The target is a bacterial DUF6883 domain-containing protein, possibly just one domain of it: MHIPNPDQARVERPKILEYLLNREHPDGQSKARFFEQCGFRRSQWRRLAEALRNQARRSEVTAVRESPHGTRYVVEGPIDTPTGNRPEVRTVWIIEQDQSEPGSRLVTAYPLSSSDR

The starting design is a minibinder of 64 residues: NAELEAAARFLEAQMRRYRRQLRAVKKNMGGEEGFFATHEIEEILFYLYRAYLAVKRELRRRAQ

Here is the predicted structure of the unmutated complex.
Amino acid sequence: MHIPNPDQARVERPKILEYLLNREHPDGQSKARFFEQCGFRRSQWRRLAEALRNQARRSEVTAVRESPHGTRYVVEGPIDTPTGNRPEVRTVWIIEQDQSEPGSRLVTAYPLSSSDR
Amino acid sequence: NAELEAAARFLEAQMRRYRRQLRAVKKNMGGEEGFFATHEIEEILFYLYRAYLAVKRELRRRAQ
């Protein structure tokens, strides 16, 4: 199964510019280093957003967690990158209980490594 | 500026508290429960840091 409404999945600009491509973020530095090493740049933040949405569209959900505040979906699979490699990544998405938007929202993304498996 | 500086200190203290919780979850809570708890705490830290940066930006603006 795939995330609900995968063509409407949302990746918000602050998640990318302030976290996933922010080497200064105290809690996300390693994620930012990874995506920068893949060739993603802050000036083209939409490229990372689209790559993350494509990963979720093409790969299957590996875990689902329901809660009173919404449902989280975990997607594991390769991401297309500017450098041309296709590393395996994990993305986490949420459909919040009271959201008005039709698609899920990206919570986080990071590489799957041999130590993370 | 005293109110903004107090807000920055408060946000710093909250981020330290949640970072301690994050370390504890990673160390002591395994499996799917620990996995999802980690992501929940990281999301809280994300919004706390956004608020902190907004406060710091306004302090810098007022100092110009």

The target's site has a strand face, including Ala63, Arg65, Arg72, Val74, Arg90, Arg105 and Tyr110, a helical patch around Lys15 and Tyr19, and a loop carrying His25, Pro26 and Asp27. The binder meets it mainly with its second helix. Every structure and binding effect here is computed by a model, and none is measured. Each step swaps binder residues in the running best, initially the starting design.

We begin with Phe36 to Trp, Glu43 to Ala and Tyr47 to Gln. Phe36 lies against the target's Ala63, Arg65, Arg72 and Val74, Glu43 pairs with its Lys15 and Arg105, and Tyr47 only grazes it. How is predicted binding affected? Very negatively, with no reliable placement of the binder. Extra bulk at 36 or the missing acid at 43 could be responsible.

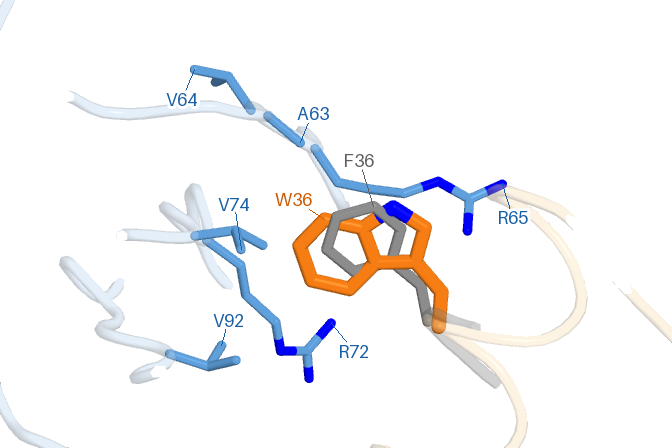
Phe36 to Trp near the target's Ala63, Arg65, Arg72 and Val74, with the old side chain gray, the new one orange and target residues blue. Each close-up shows one of several predicted models, with close polar atoms joined by dashes; the discussion ignores those that don't recur across predictions.

Take Glu32 to Asp, where the glutamate brushes the target's Ala63 and Arg65. Should we expect to keep, gain or lose binding? We are likely to keep it, and the running best stands. Asp32 still brushes target Arg65, so shortening a marginal acid seems to matter little.

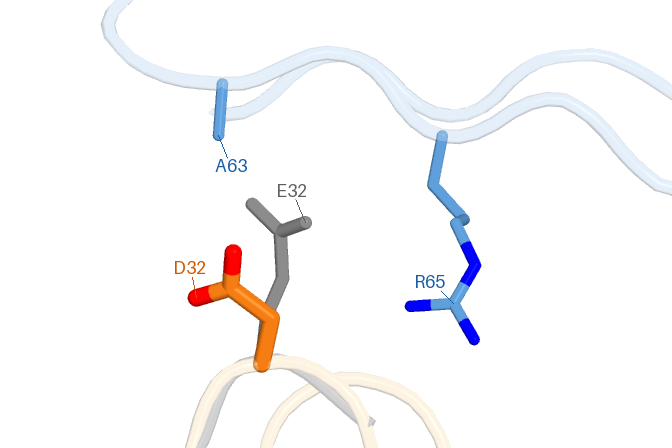
Glu32 to Asp beside the target's Ala63 and Arg65.

Now try Glu33 to Ala, Leu45 to Ile and Phe46 to Met. Glu33 skims the target's Arg65, Leu45 rests on its Asp27, and Phe46 sits against its Pro14, Lys15 and Tyr19. Is this a stronger predicted binder than the running best, or a weaker one? A far weaker one, whose position is uncertain. Methionine may fit the helical patch less well than a flat ring, though the other swaps could contribute.

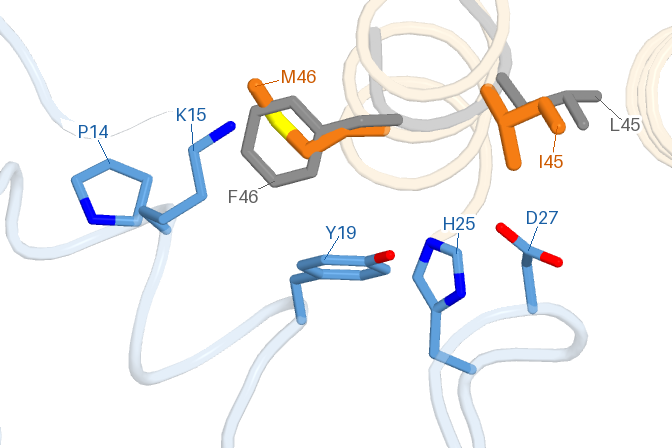
Phe46 to Met and Leu45 to Ile, with the target's Pro14, Lys15, Tyr19 and Asp27.

Consider Tyr18 to Phe, His39 to Asp and Phe46 to Tyr. Tyr18 has no lasting target contact, His39 touches the target's Val92 and Thr108 and hydrogen-bonds to its Tyr110, and Phe46 covers the helical patch. Do these render the binder less effective in the model? No, more effective, and all three are carried forward. Asp39 keeps the bond to target Tyr110, while Tyr46 adds one to the backbone of target Lys15. Binder Glu43 trades target Lys15 for Arg72, which binder Glu40 releases. An acid plausibly suits this basic face, but no single swap can claim the gain.

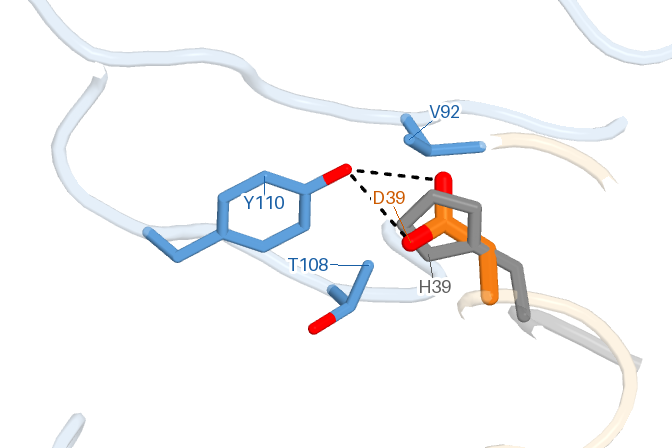
His39 to Asp among the target's Val92, Thr108 and Tyr110.

Next come Arg19 to Leu, Lys27 to Gln and Met29 to Tyr. Only Arg19 steadily engages the target, lying on its Pro26 and forming a salt bridge with its Asp27. Does predicted binding survive intact? No, it weakens. Leu19 touches both residues but cannot pair charges, and binder Asp39 loses target Tyr110. Either loss might explain the decline.

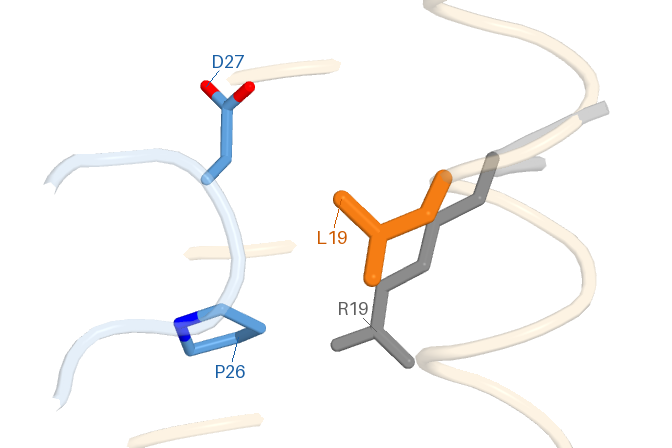
Arg19 to Leu beside the target's Pro26 and Asp27.

Suppose we make Asn28 to Thr, Glu40 to Gln and Glu43 to Asp. Asn28 is clear of the target, Glu40 grazes its Arg72, and Glu43 bridges its Arg72 and Arg105 while touching its Val107. Is the forecast a gain, a loss or a wash? A large loss, without a dependable bound structure. Neutralizing one acid and shortening another may leave those arginines poorly matched.

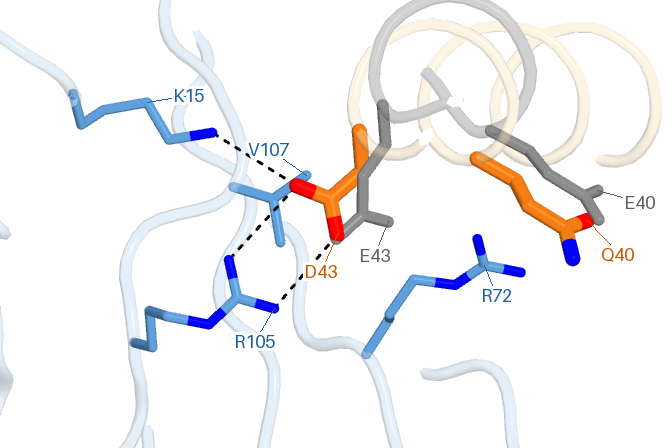
Glu43 to Asp and Glu40 to Gln near the target's Lys15, Arg72, Arg105 and Val107.

Look at Met29 to Gln, in the binder's loop, where methionine makes no steady target contact. What does this do to predicted binding? It lowers it. Glutamine makes no steady contact either, so the contacts do not explain the result.

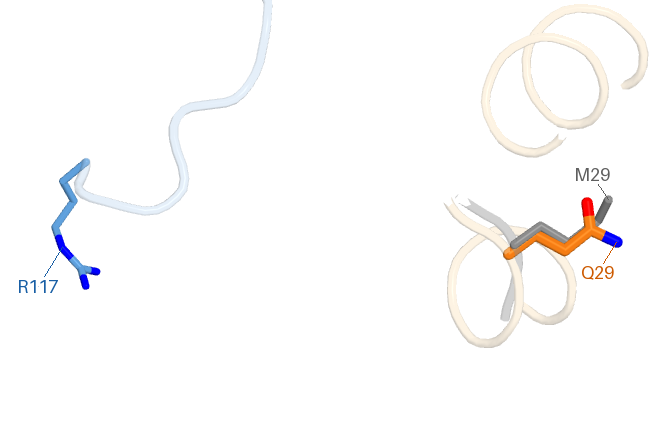
Met29 to Gln, shown with the target's Arg117.

Now take Phe35 to Leu, Phe36 to Tyr and Leu45 to Ile. Phe35 covers the target's Ala63, Val74 and Arg90, Phe36 its Ala63, Arg65 and Val74, and Leu45 its Asp27. Would you expect binding to hold, rise or fall? It is predicted to fall a long way. Leu35 and Ile45 hardly reach the target, Tyr36 lies on target Arg65 and Arg72, and binder Asp39 leaves target Tyr110. The grip on the strands seems to loosen, despite new contacts elsewhere.

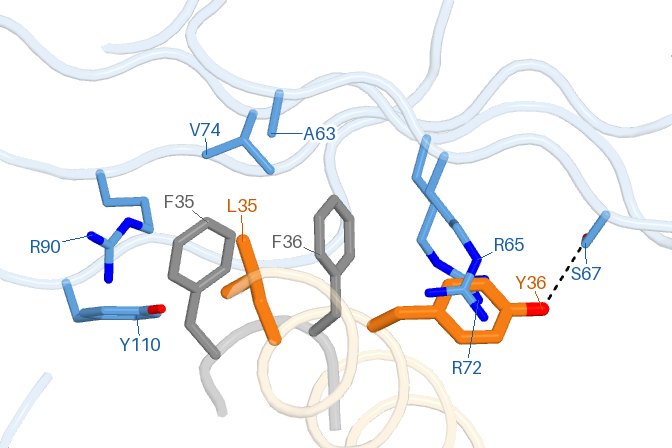
Phe36 to Tyr and Phe35 to Leu, with the target's Ala63, Arg65, Arg72, Val74 and Arg90.

The swap here is Glu32 to Val, and in the running best Glu32 leans on the target's Ala63. Which describes the modelled variant, stronger or weaker? Weaker. Val32 makes no lasting contact, and binder Asp39 turns from target Tyr110 to target Arg72. Since aspartate was tolerated earlier, this position probably prefers an acid.

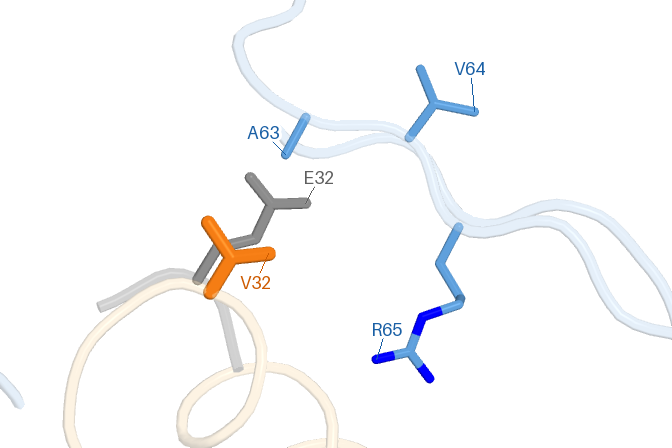
Glu32 to Val near the target's Ala63, Val64 and Arg65.

Try Arg19 to Ala, Glu40 to Arg and Leu45 to Ile. Arg19 and Leu45 both meet the target's Asp27, and Glu40 lightly touches its Arg72. Is the binder expected to become less effective? Yes, much less, and the model cannot place it with confidence. Removing a salt bridge while putting positive charge near a target arginine is a plausible cause. Ile45 has now featured in several poor variants, though never alone.

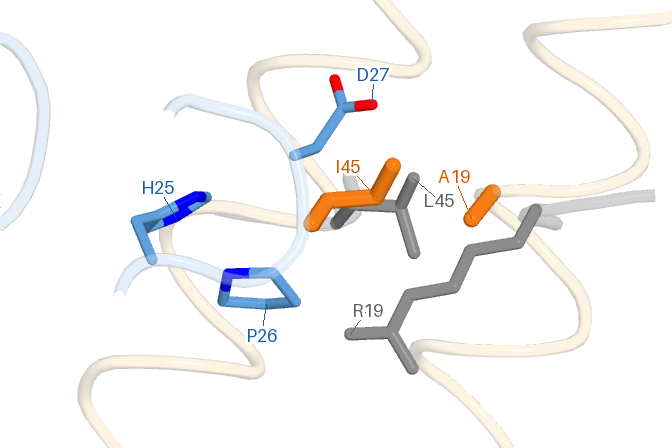
Leu45 to Ile and Arg19 to Ala by the target's His25, Pro26 and Asp27.

Then come Lys26 to Pro, Asp39 to Pro and Tyr46 to His. Lys26 has no steady partner, Asp39 bonds to the target's Tyr110, and Tyr46 to its Lys15 backbone. Does binding come through intact? No, it is predicted to weaken greatly, with no trustworthy arrangement of the pair. Proline lacks the backbone hydrogen a helix needs, so both binder helices may be disturbed.

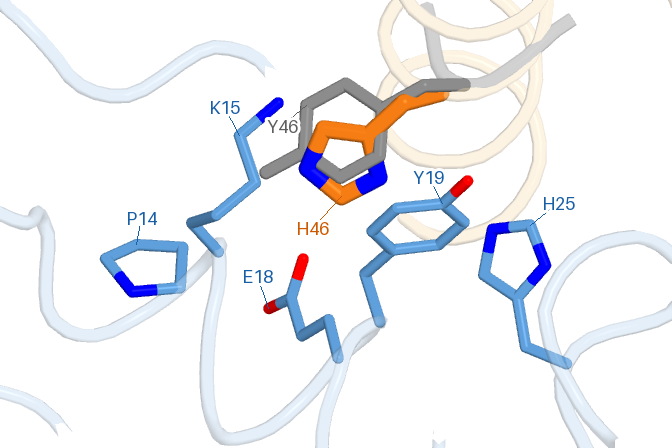
Tyr46 to His among the target's Pro14, Lys15, Glu18 and Tyr19.

Take Lys26 to Gly, Glu42 to Asp and Tyr49 to Asp. Lys26 stands apart from the target, Glu42 pairs with its Lys31, and Tyr49 rests on its His25 and Pro26. Gain, loss or wash? A heavy predicted loss, with the binding position unresolved. Glycine may loosen the first helix, Asp42 may fall short, and Asp49 puts an acid near target Asp27.

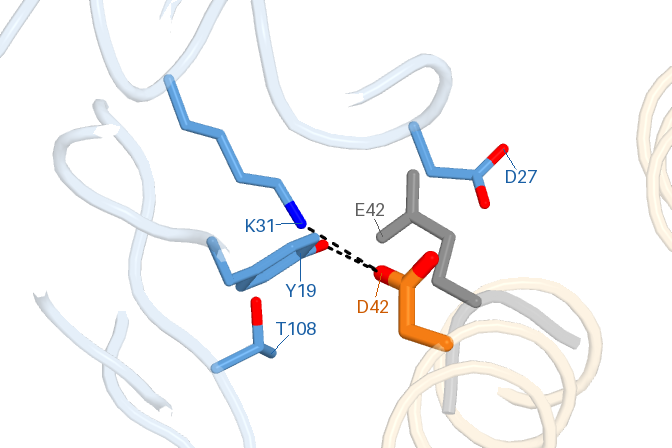
Glu42 to Asp near the target's Tyr19, Asp27, Lys31 and Thr108.

Now make Tyr49 to Ile by itself, replacing the ring on the target's His25 and Pro26. How does computed binding respond? Very badly, and no convincing complex emerges. Aromatic rings stack well on histidine and proline, which a branched side chain probably cannot imitate. Losing the ring may also account for the previous step.

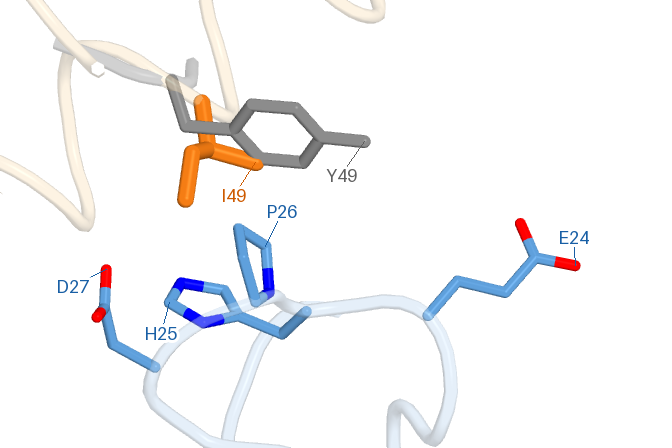
Tyr49 to Ile beside the target's Glu24, His25, Pro26 and Asp27.

Consider Phe35 to Arg, where the phenylalanine lies over the target's Ala63, Val74 and Arg90. Is the variant likely to keep, gain or lose binding? It is likely to gain, and Arg35 joins the running best. It lies against target Arg90 despite their like charges, while binder Glu32 and Asp39 both form salt bridges to that residue. Arginines can stack when acids offset their charge. This network may outweigh binder Glu43 losing target Arg105 and binder Glu32 nearing target Glu76.

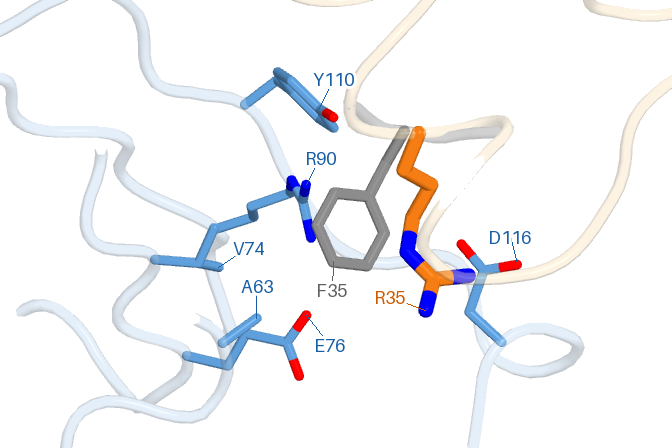
Phe35 to Arg with the target's Ala63, Val74, Glu76, Arg90 and Tyr110.

Next are Phe36 to Ser, Thr38 to Met and Leu53 to Met. Phe36 contacts the target's Ala63, Arg65 and Val74, while the other two have no steady partner. Does the model see a stronger binder or a weaker one? A stronger one, and all three swaps are kept. Ser36 touches target Arg65, Met38 reaches target Arg117, and Met53 stays out of contact. Binder Glu40 now pairs with target Arg65 and lies along target Arg72. Removing the ring may make room for that pairing, though the swaps share the credit.

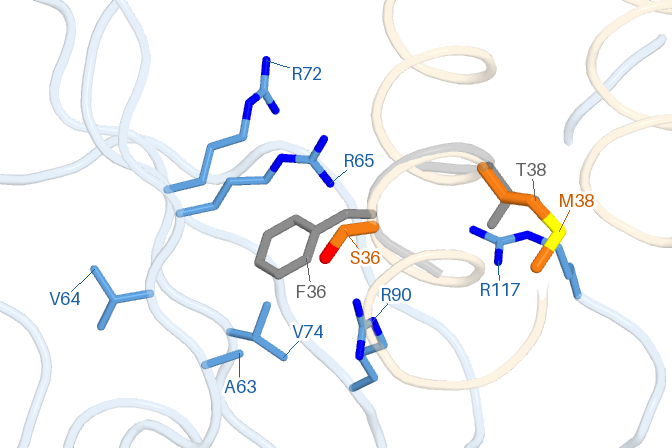
Phe36 to Ser and Thr38 to Met, with the target's Ala63, Arg65, Arg72, Val74 and Arg117.

Suppose we make Lys26 to Met, Glu33 to Tyr and Glu43 to Arg. Lys26 brushes the target's Ser115, Glu33 its Arg65, and Glu43 pairs with its Arg72 beside its Val107. Do these make the binder less effective? Yes, far less by prediction, with no credible placement. The likeliest trouble is Arg43, which brings positive charge among basic target residues in place of a salt bridge.

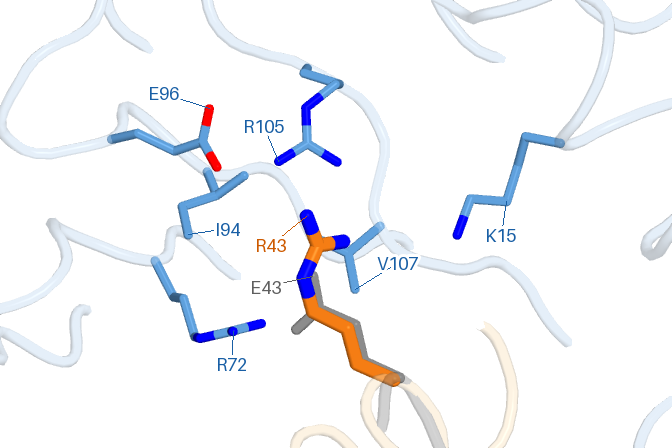
Glu43 to Arg, laid onto the earlier design's pose, near the target's Lys15, Arg72, Arg105 and Val107.

Try Glu32 to Ile, Glu33 to Lys and Leu45 to Met. Glu32 now touches the target's Ala63 and pairs with its Arg90, Glu33 grazes its Arg65, and Leu45 meets its Asp27. Is predicted binding preserved? No, it drops sharply, and the model finds no settled fit. Isoleucine cannot pair with target Arg90, and lysine may repel target Arg65.

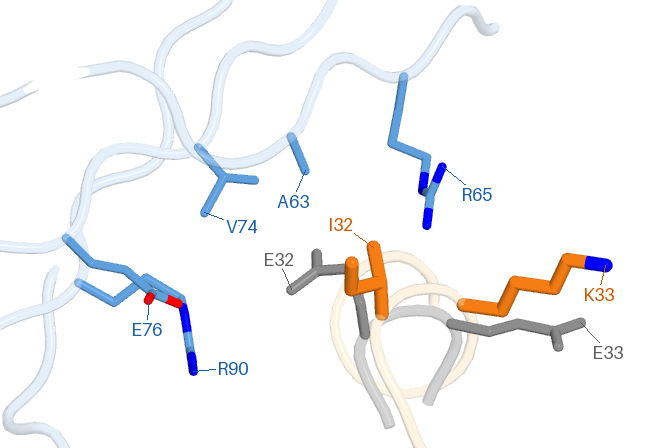
Glu32 to Ile and Glu33 to Lys near the target's Ala63, Arg65, Glu76 and Arg90.

Look at Ala37 to Trp, Tyr47 to Thr and Arg50 to Tyr. Ala37 has no steady partner, Tyr47 now hydrogen-bonds to the target's Arg105, and Arg50 pairs with its Glu18. Do we expect a gain, a loss or a wash? A loss. Trp37 merely skims target Arg65, Thr47 loses contact, and Tyr50 touches target Glu18 without a salt bridge. Binder Glu43 also shifts from target Arg72 to Lys15. The added rings apparently do not repay the lost polar bonds.

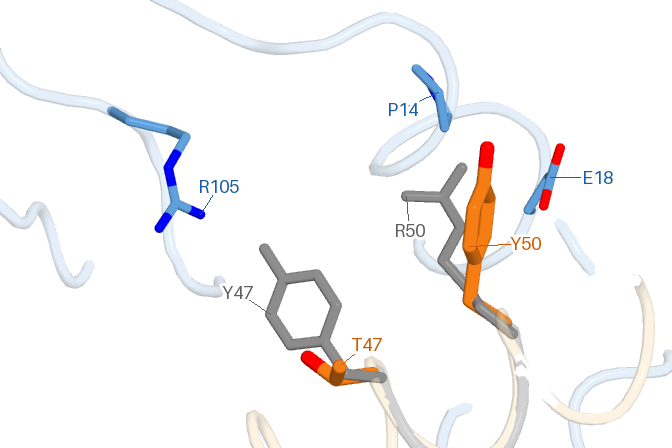
Arg50 to Tyr and Tyr47 to Thr with the target's Pro14, Glu18 and Arg105.

Now take Asp39 to Glu, Glu40 to Asp and Tyr46 to Phe. Asp39 links the target's Arg90, Arg117 and Tyr110, Glu40 pairs with its Arg65, and Tyr46 bonds to its Lys15 backbone. How is predicted binding affected? It isn't, really, so the running best stays. Glu39 keeps target Arg90 and Tyr110 but lets go of Arg117, Asp40 bridges target Arg65 and Arg72, and Phe46 trades the backbone bond for contact with target Pro14. Charge and an aromatic ring seem to matter more here than their exact form.

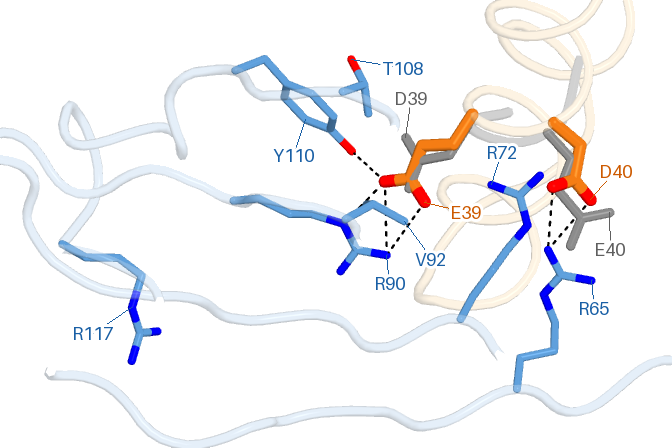
Asp39 to Glu and Glu40 to Asp among the target's Arg65, Arg72, Arg90, Tyr110 and Arg117.

The best design overall carries Tyr18 to Phe, Phe35 to Arg, Phe36 to Ser, Thr38 to Met, His39 to Asp, Phe46 to Tyr and Leu53 to Met. It is predicted to bind far better than the start, with a confidently modelled interface: NAELEAAARFLEAQMRRFRRQLRAVKKNMGGEEGRSAMDEIEEILYYLYRAYMAVKRELRRRAQ

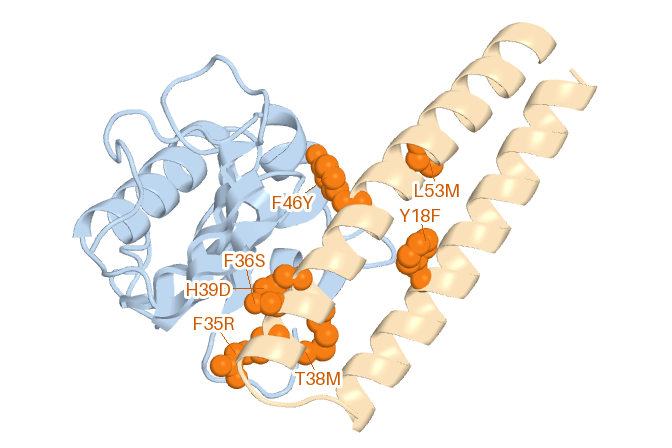
The whole final complex, with the target pale blue, the binder pale orange and side chains that differ from the start as orange spheres.

What does this target want? The predictions favor a second helix that offers acids to its basic residues: binder 32 and 39 to target Arg90, 40 to Arg65, 42 to Lys31 and Arg117, and 43 to Arg72. The acid at 39 also bonds to target Tyr110, a link lost in several weaker variants. Arginine at binder 35 is favored, probably because acids surround it, and serine at 36 with methionine at 38 does well in combination.

Across the rest of the site, the predictions favor an aromatic ring at binder 46 against target Lys15 and Tyr19, and tyrosine at 49 on target His25 and Pro26. They also support keeping binder Arg19 and Leu45 at target Asp27, Tyr47 at target Arg105, Arg50 at target Glu18, and Met29 in the binder's loop. They disfavor losing the ring at 49 or the acid at 32. On the weaker evidence of combined swaps, they also disfavor positive charge at 33, 40 or 43, larger rings at 36, and proline within the helices.